# Changes to a nanobody modelled against GD24071

The target was GD24071 from Cyclorrhapha, possibly a single domain of it: MQNASQNYFQRLKRRMTRLFVTTRWDDTIKRLMGTIERLGGYTCKFGDDGVVTVSTVDRNKLRLVFKAHIIEMDGKILVDCRLSKGCGLEFKRRFIKIKNALEDIVLKGPTTWPIAIATNSVP

The starting nanobody, numbered sequentially along its chain: EVQLVESGGGLVQAGGSLRLFCAASGFTVSDELMAWLRQAPGKRREWVALILTETIKLYADSVKDRFTISRDNAKNTVSLQMNSLKPEDTAIYFCARLVNGKADLWGQGTQVTVSS

Modelled complex:
Amino acid sequence: MQNASQNYFQRLKRRMTRLFVTTRWDDTIKRLMGTIERLGGYTCKFGDDGVVTVSTVDRNKLRLVFKAHIIEMDGKILVDCRLSKGCGLEFKRRFIKIKNALEDIVLKGPTTWPIAIATNSVP
Amino acid sequence: EVQLVESGGGLVQAGGSLRLFCAASGFTVSDELMAWLRQAPGKRREWVALILTETIKLYADSVKDRFTISRDNAKNTVSLQMNSLKPEDTAIYFCARLVNGKADLWGQGTQVTVSS
């Protein structure tokens, strides 16, 4: 029971914190980092793997750390945010603020993915 | 034509400071994402600092609060101020322009050696 609930929440968090965007990588990172800066209270660092680590302190004075990775996939840019440390609910709350600030560049709807890409591998 | 040239490297004692310069020709640094990378002997080239805008700068964890990336648009240069240097900062340092998150142009590099 608890194991199934944990897996469900893990999958839900991953789906809810990924955004396809219409901007190129360079503009996407500027928009993302500009949003994080404007929201305030965050410390950011750039890692060897091209991942941005974002740190803050939540409302309960507990450390919250998530990682953002900007990945090119088939001509589209994915912003993938993953919780590294801290409360998942606090992470989701902050991700929603970031997503809302980026709404104008978010690619609308999962139906924009062609079925051929999802079912066909090119060698 | 399109070129990046690094300078300012040298030998410095641990705890010391050094300022690297990167001169760009053939393009305008203020229009681009610019970065410093480094490569220590036997290691992969790693990111050191990235400047996105005049106010948004990103650093590797190992150099944060010790290194500062900046650019001088009038001189079309990027610089890296390195303070509190450690022997593990010893590397060849490269200035780079990024396109789609990848370095597409970099110079020959400048050697920084930090003695203990």

All structures and outcomes below are computed predictions, and none has been verified by experiment.

## Trial 1

The binder changes L98→K/N100→H, both in CDR3, were strongly disfavored by the calculation. In the starting design, L98 had grazed the target's D26, and N100 had formed a backbone hydrogen bond to it. The variant could not be placed reliably on the target. A lysine near an aspartate might seem attractive, but a long, flexible side chain gains little unless it can reach its partner.

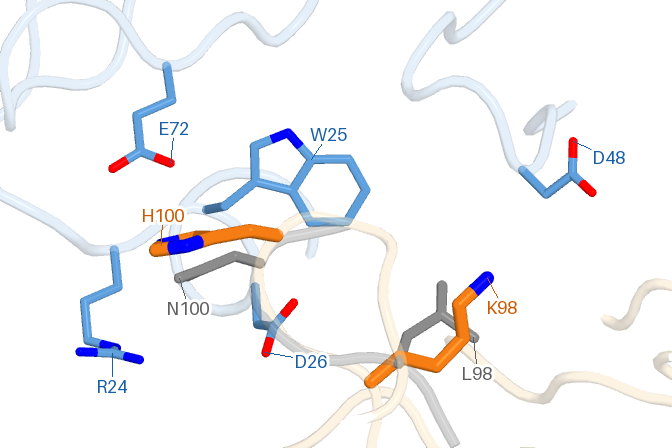
N100→H and L98→K near the target's R24, W25 and D26, with old side chains gray, new ones orange and target residues blue. Here and below, any dashes link polar atoms that lie close in one sampled model; the text follows the consensus of the predictions, so the two can differ.

## Trial 2

With L33→F/Y59→M/N100→M/G101→V, the nanobody was expected to be a much weaker binder. Its L33, in CDR1, had rested against the target's D26 and K30, and Y59, in CDR2, had shared a backbone hydrogen bond with the target's F46. The binder's G101 had brushed W25 and D26 of the target. No dependable complex emerged. Added bulk at 33 and 101 may have crowded the target helix, although no single change could be blamed.

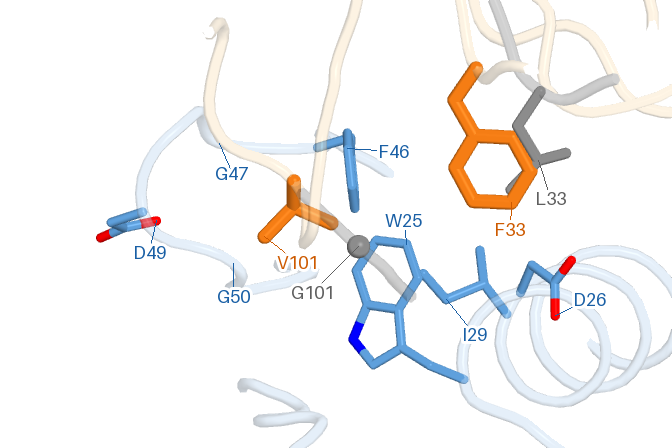
L33→F and G101→V beside the target's W25, D26, I29 and F46.

## Trial 3

The calculation heavily disfavored L58→I/L98→E, leaving the binding arrangement uncertain. The binder's L58, in CDR2, had bridged M33 on the target's helix and F46 on its strand. Isoleucine is as hydrophobic as leucine but branches closer to the backbone, so it may have fitted that space poorly. Glutamate at 98 could also have been repelled by the target's D26.

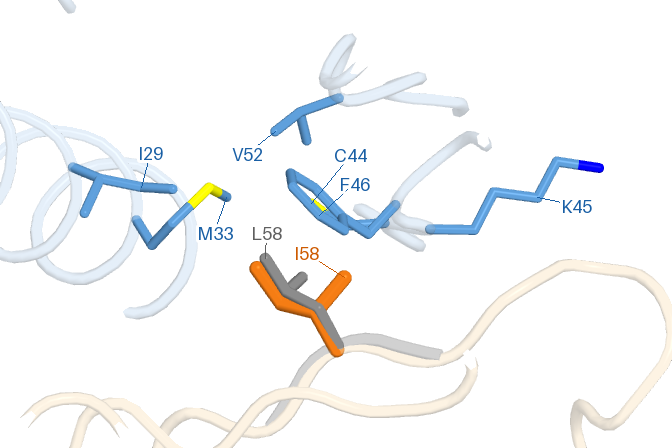
L58→I overlaid on the earlier pose, near the target's M33, F46 and V52.

## Trial 4

L58→H/N100→H gave a far weaker predicted binder, with no trustworthy placement. Histidine at 58 put a polar ring where leucine had met the nonpolar M33 and F46 of the target, a plausible mismatch. Histidine at 100 had also appeared in trial 1, so either change could have been responsible.

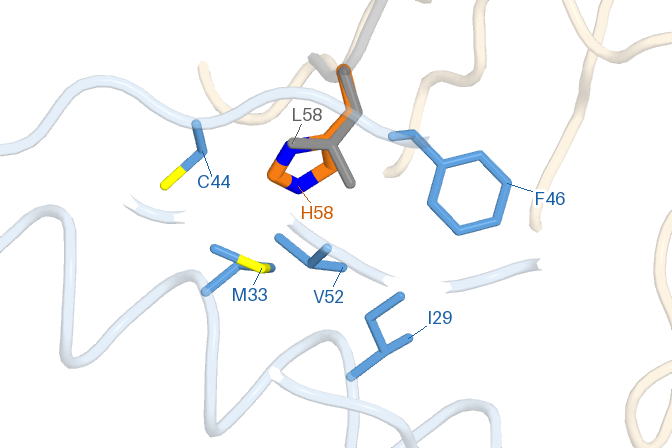
L58→H overlaid on the earlier pose, with the target's I29, M33 and F46.

## Trial 5

The CDR2 pair L52→F/L58→V was disfavored by a wide margin. The binder's L52 had lain against the target's I29 and M33, sharing the methionine with L58. Both replacements were hydrophobic, one larger and one smaller, yet the model found no convincing complex. This suggested that shape mattered here as well as hydrophobicity.

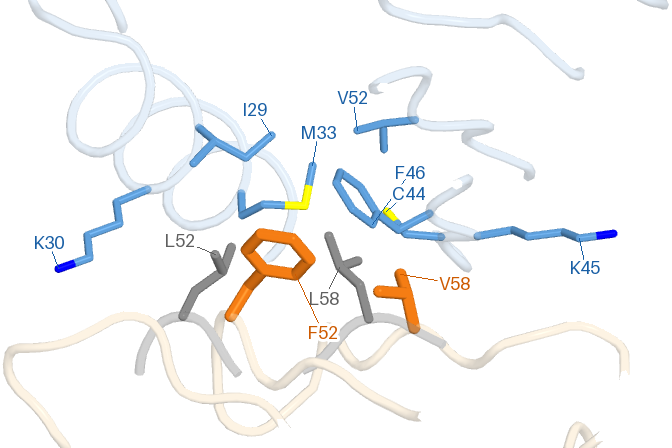
L58→V and L52→F near the target's I29, M33 and F46.

## Trial 6

A much weaker binder was predicted for L52→V/L58→H/Y59→Q/V99→I, and its position on the target was unresolved. The changes shortened one of the leucines covering the target's M33, made the other polar, and replaced the residue whose backbone paired with the target's F46. The binder's V99, in CDR3, had only skimmed the target's D26, so the CDR2 changes were the likelier cause.

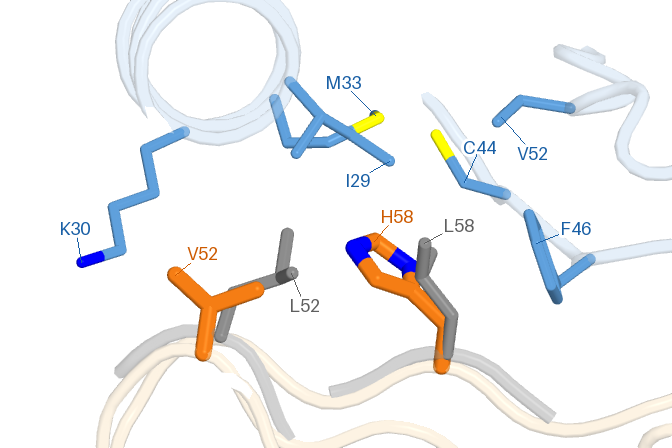
L58→H and L52→V overlaid on the earlier pose, beside the target's I29, M33 and F46.

## Trial 7

L58→V/L98→F/V99→L/G101→F was also sharply disfavored by the calculation, and yielded no reliable structure of the complex. Valine shortened the binder's reach toward the target's M33 and F46. The other changes enlarged CDR3 residues that had made only glancing contact around the target's D26. Light contact does not necessarily mean there is room to fill.

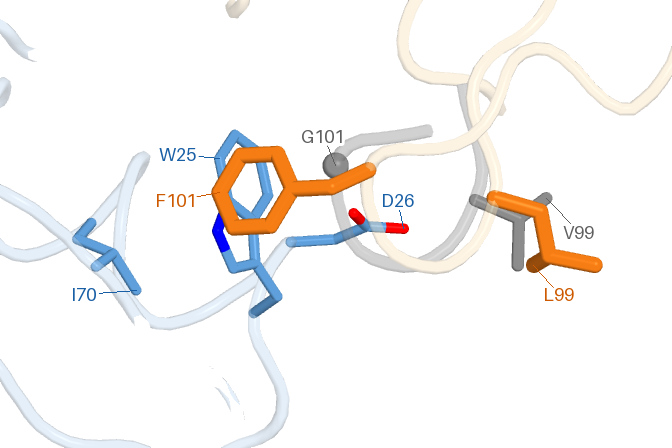
G101→F and V99→L overlaid on the earlier pose, near the target's W25, D26 and I70.

## Trial 8

The combination L33→M/L50→M/L52→I/G101→E was expected to bind far more weakly. The binder's L50, in CDR2, had leaned on the target's F46, while L33 and L52 had met the target helix. Reshaping all three may have loosened the fit, and glutamate at 101 added negative charge near the target's D26. With no credible arrangement predicted, these explanations could not be separated.

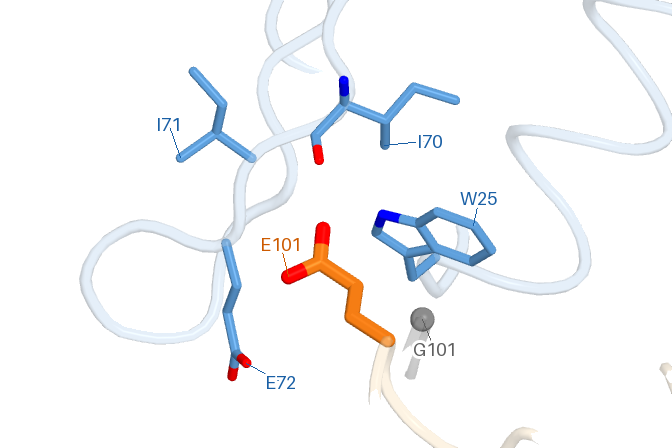
G101→E overlaid on the earlier pose, with the target's W25, I70 and E72.

## Trial 9

L33→I/L98→V was favored by the calculation and replaced the starting design as the running best. The binder's I33 kept the leucine's contacts with the target's D26 and K30, while V98 lightly touched the target's W25 as well as D26. Compact, branched side chains may have seated the loops better, but such small differences in contact did not explain the gain.

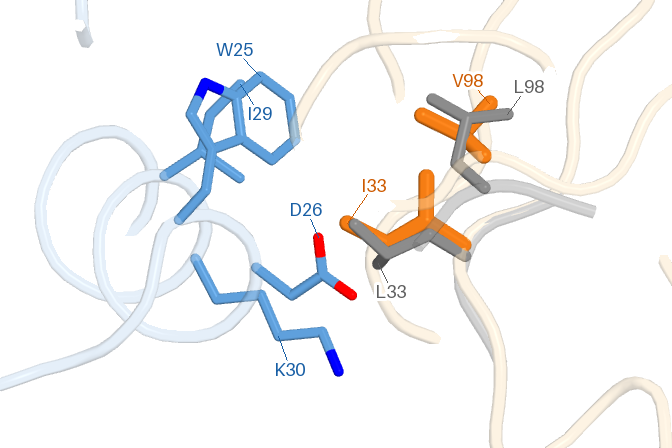
L33→I and L98→V against the target's W25, D26, I29 and K30.

## Trial 10

Adding L50→K/V98→T to the running best produced a weaker predicted binder. The binder's K50 still lay against the target's F46, but brought a charge to a nonpolar contact without gaining a salt bridge. T98 lost valine's faint contact with the target's W25, although the binder's N100 now met that residue. Both changes added polarity, which probably suited these aromatic neighbors less well.

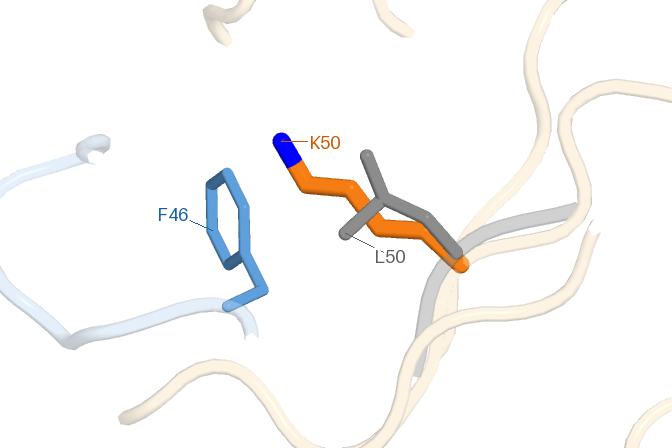
L50→K next to the target's F46.

## Trial 11

I56→L/L58→S, both in CDR2, was disfavored relative to the running best. Where the binder's I56 had met only the target's M33, leucine also reached K30 and G34. Serine at 58 hydrogen-bonded to the backbone of the target's F46 but gave up leucine's hydrophobic contact with M33 and F46, probably a poor exchange. Elsewhere, the binder's E32 came near the like-charged D26 of the target, while a similar pairing between binder E46 and target D48 disappeared.

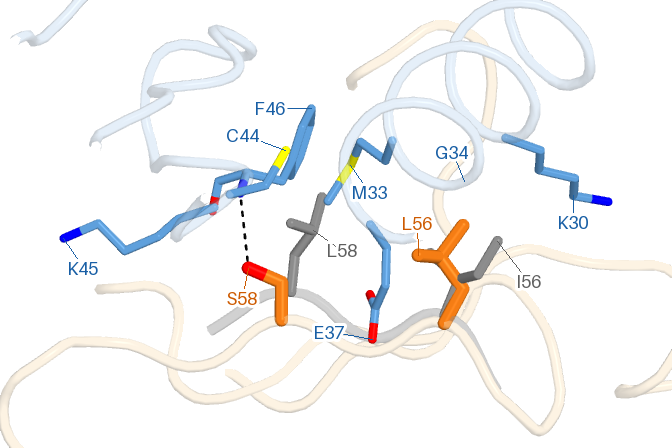
I56→L and L58→S among the target's K30, M33, G34 and F46.

## Trial 12

L50→I/L52→R/T53→H/Y59→F left the predicted binding about unchanged, and the running best was retained. The nanobody did, however, shift on the target. Its R52 left leucine's site on I29, K30 and M33 to form salt bridges with the target's D26 and D27, at the price of approaching the positive R24. The binder's I50 met the target's W25 as well as F46, H53 lost threonine's contact with the target's K30, and F59 made only slight contact, as tyrosine had in the running best.

The binder's framework residue W47 moved from the target's F46 to W25 and paired its backbone with the target's D48. The binder's I33 and I56 lost hold of the target's K30 and M33, respectively. The new polar contacts apparently offset the lost hydrophobic ones.

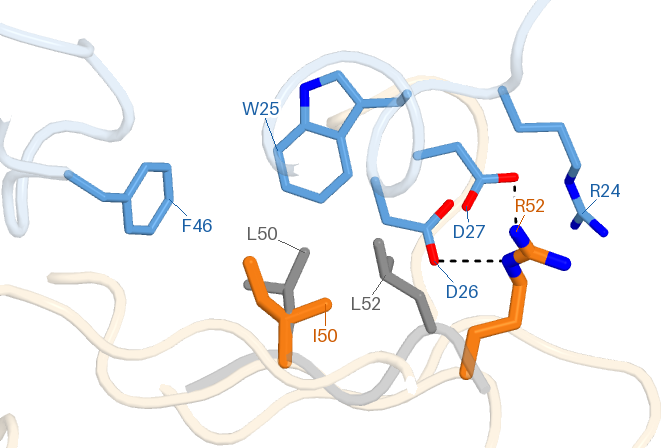
L52→R and L50→I near the target's R24, W25, D26, D27 and F46, with the old binder overlaid on the new pose.

## Trial 13

With I56→L/N100→D, the design was expected to be a stronger binder, and it became the running best. The binder's L56 extended along the target helix from M33 to G34 and E37. D100 lost a hydrogen bond that asparagine had made to the target's E72, but kept the backbone bond to D26 and gained a salt bridge with R24. That attraction may have outweighed the nearby negative charge of D26. Neither change was tested alone, though the presence of L56 here pointed to S58 as the likely liability in trial 11.

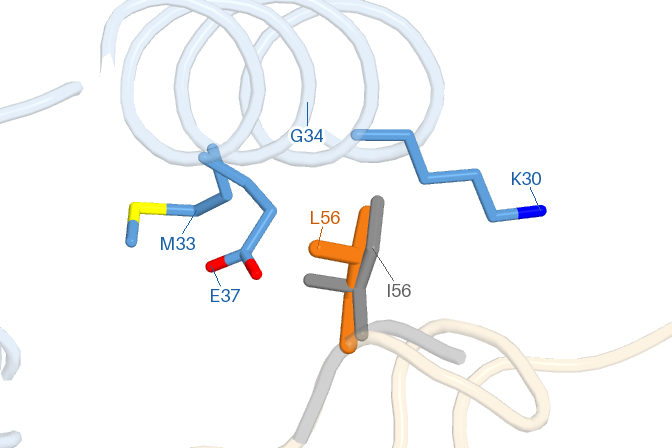
I56→L beside the target's K30, M33, G34 and E37.

## Trial 14

The calculation strongly disfavored L52→T/L56→N/L58→Y/D100→Y and gave no dependable binding geometry. All three binder leucines around the target's M33 were replaced by more polar residues, including L58, which by now also reached the target's C44 and V52. Tyrosine at 100 removed the charge that had paired with the target's R24. Either loss could plausibly have undermined the complex.

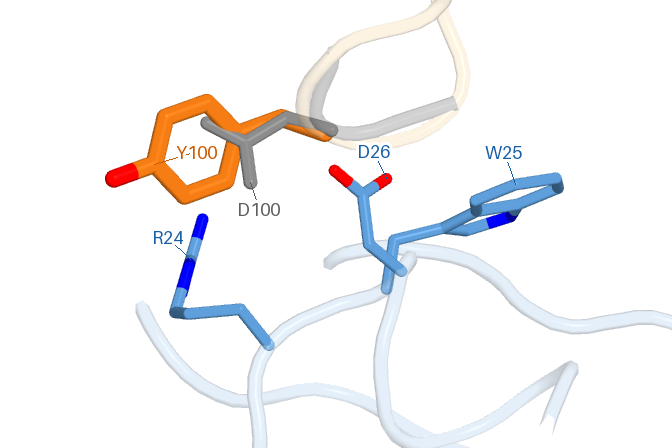
D100→Y overlaid on the earlier pose, near the target's R24, W25 and D26.

## Trial 15

E32→Y/E54→D/V99→Y/K102→R was favored by the calculation and was carried forward as the running best. The binder's Y99 settled against the target's R24, whereas valine had merely brushed D26. Aromatic rings often associate well with arginine, making this a plausible source of the gain. The binder's G101 also acquired a backbone hydrogen bond to the target's D26. Binder positions 32, 54 and 102 had no persistent target contact before or after, though indirect effects remained possible.

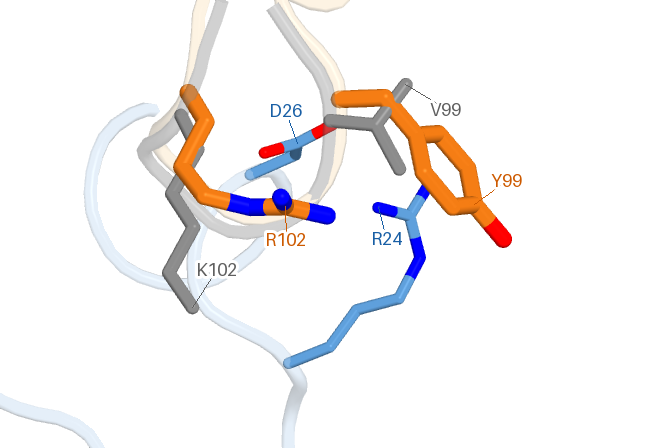
V99→Y and K102→R with the target's R24 and D26.

## Trial 16

Y59→T/G101→N was predicted to be a much weaker binder than the running best. The binder's T59 only grazed the target's K45 and F46, losing the backbone bond to F46, and neighboring L58 no longer reached the target's V52. N101 met the target's W25 but lost glycine's backbone bond to D26. Side chains can influence where the backbone lies, which may explain why both bonds disappeared.

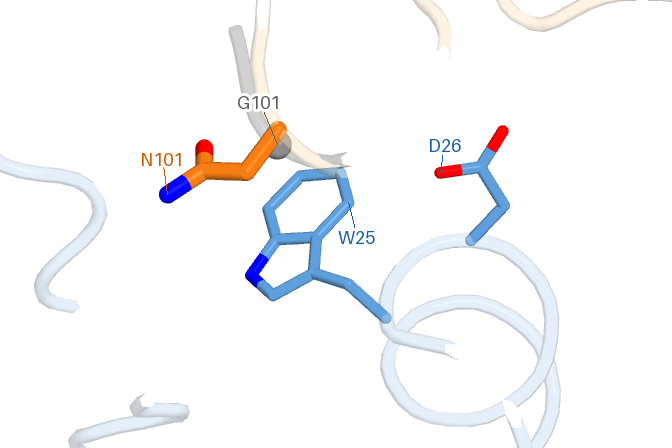
G101→N beside the target's W25 and D26.

## Trial 17

L50→I/L56→R/Y59→F/D100→L was heavily disfavored, and no reliable complex was obtained. Arginine at 56 put a long, charged side chain where leucine had covered the target's M33, G34 and E37, while leucine at 100 could not form the salt bridge with the target's R24. I50 and F59 had been tolerated in trial 12, albeit in a shifted arrangement, so the other two changes were the likelier causes.

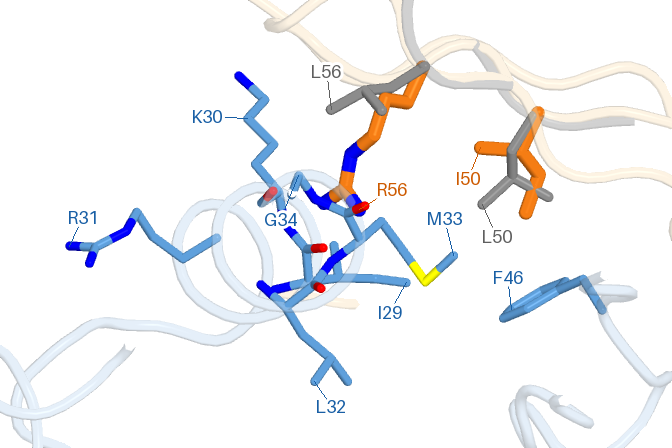
L56→R and L50→I overlaid on the earlier pose, near the target's K30, M33, G34 and F46.

## What the predictions favor against GD24071

The best design overall came from trial 15 and carried E32→Y/L33→I/E54→D/I56→L/L98→V/V99→Y/N100→D/K102→R. It was expected to be a far stronger binder than the starting nanobody, and its interface was modelled with confidence.

Its sequence was: EVQLVESGGGLVQAGGSLRLFCAASGFTVSDYIMAWLRQAPGKRREWVALILTDTLKLYADSVKDRFTISRDNAKNTVSLQMNSLKPEDTAIYFCARVYDGRADLWGQGTQVTVSS

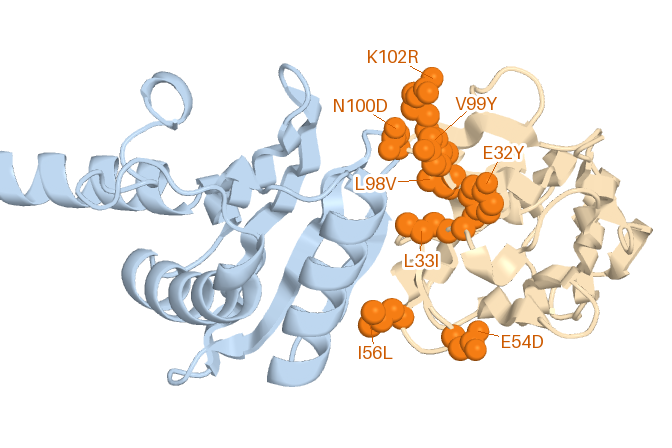
The whole final complex, with the target pale blue, the binder pale orange and the side chains that differ from the start as orange spheres.

The predictions favored a hydrophobic cover over the target's I29, M33 and F46, supplied by binder leucines 50, 52, 56 and 58 and framework W47. Every variant that replaced L58 was disfavored, though always in company with other changes. Along the target strand, the preferred design kept Y59 with its backbone bond to F46, a salt bridge from binder D61 to target K45, and a hydrogen bond from binder K64 to the backbone of target C44.

Around the target's R24 and D26, the predictions favored compact I33 and V98 on the binder, an aromatic Y99 against the arginine, a negative D100 to pair with it, and glycine at 101, whose backbone could approach D26.

Since changes were always made in groups, the cautions are inferences. The calculations argued against charged or bulky residues at binder position 98, larger uncharged residues at 100, any of the side chains tried at 101, and polar replacements within the leucine patch. The exception, R52, came with a shifted pose and no predicted gain.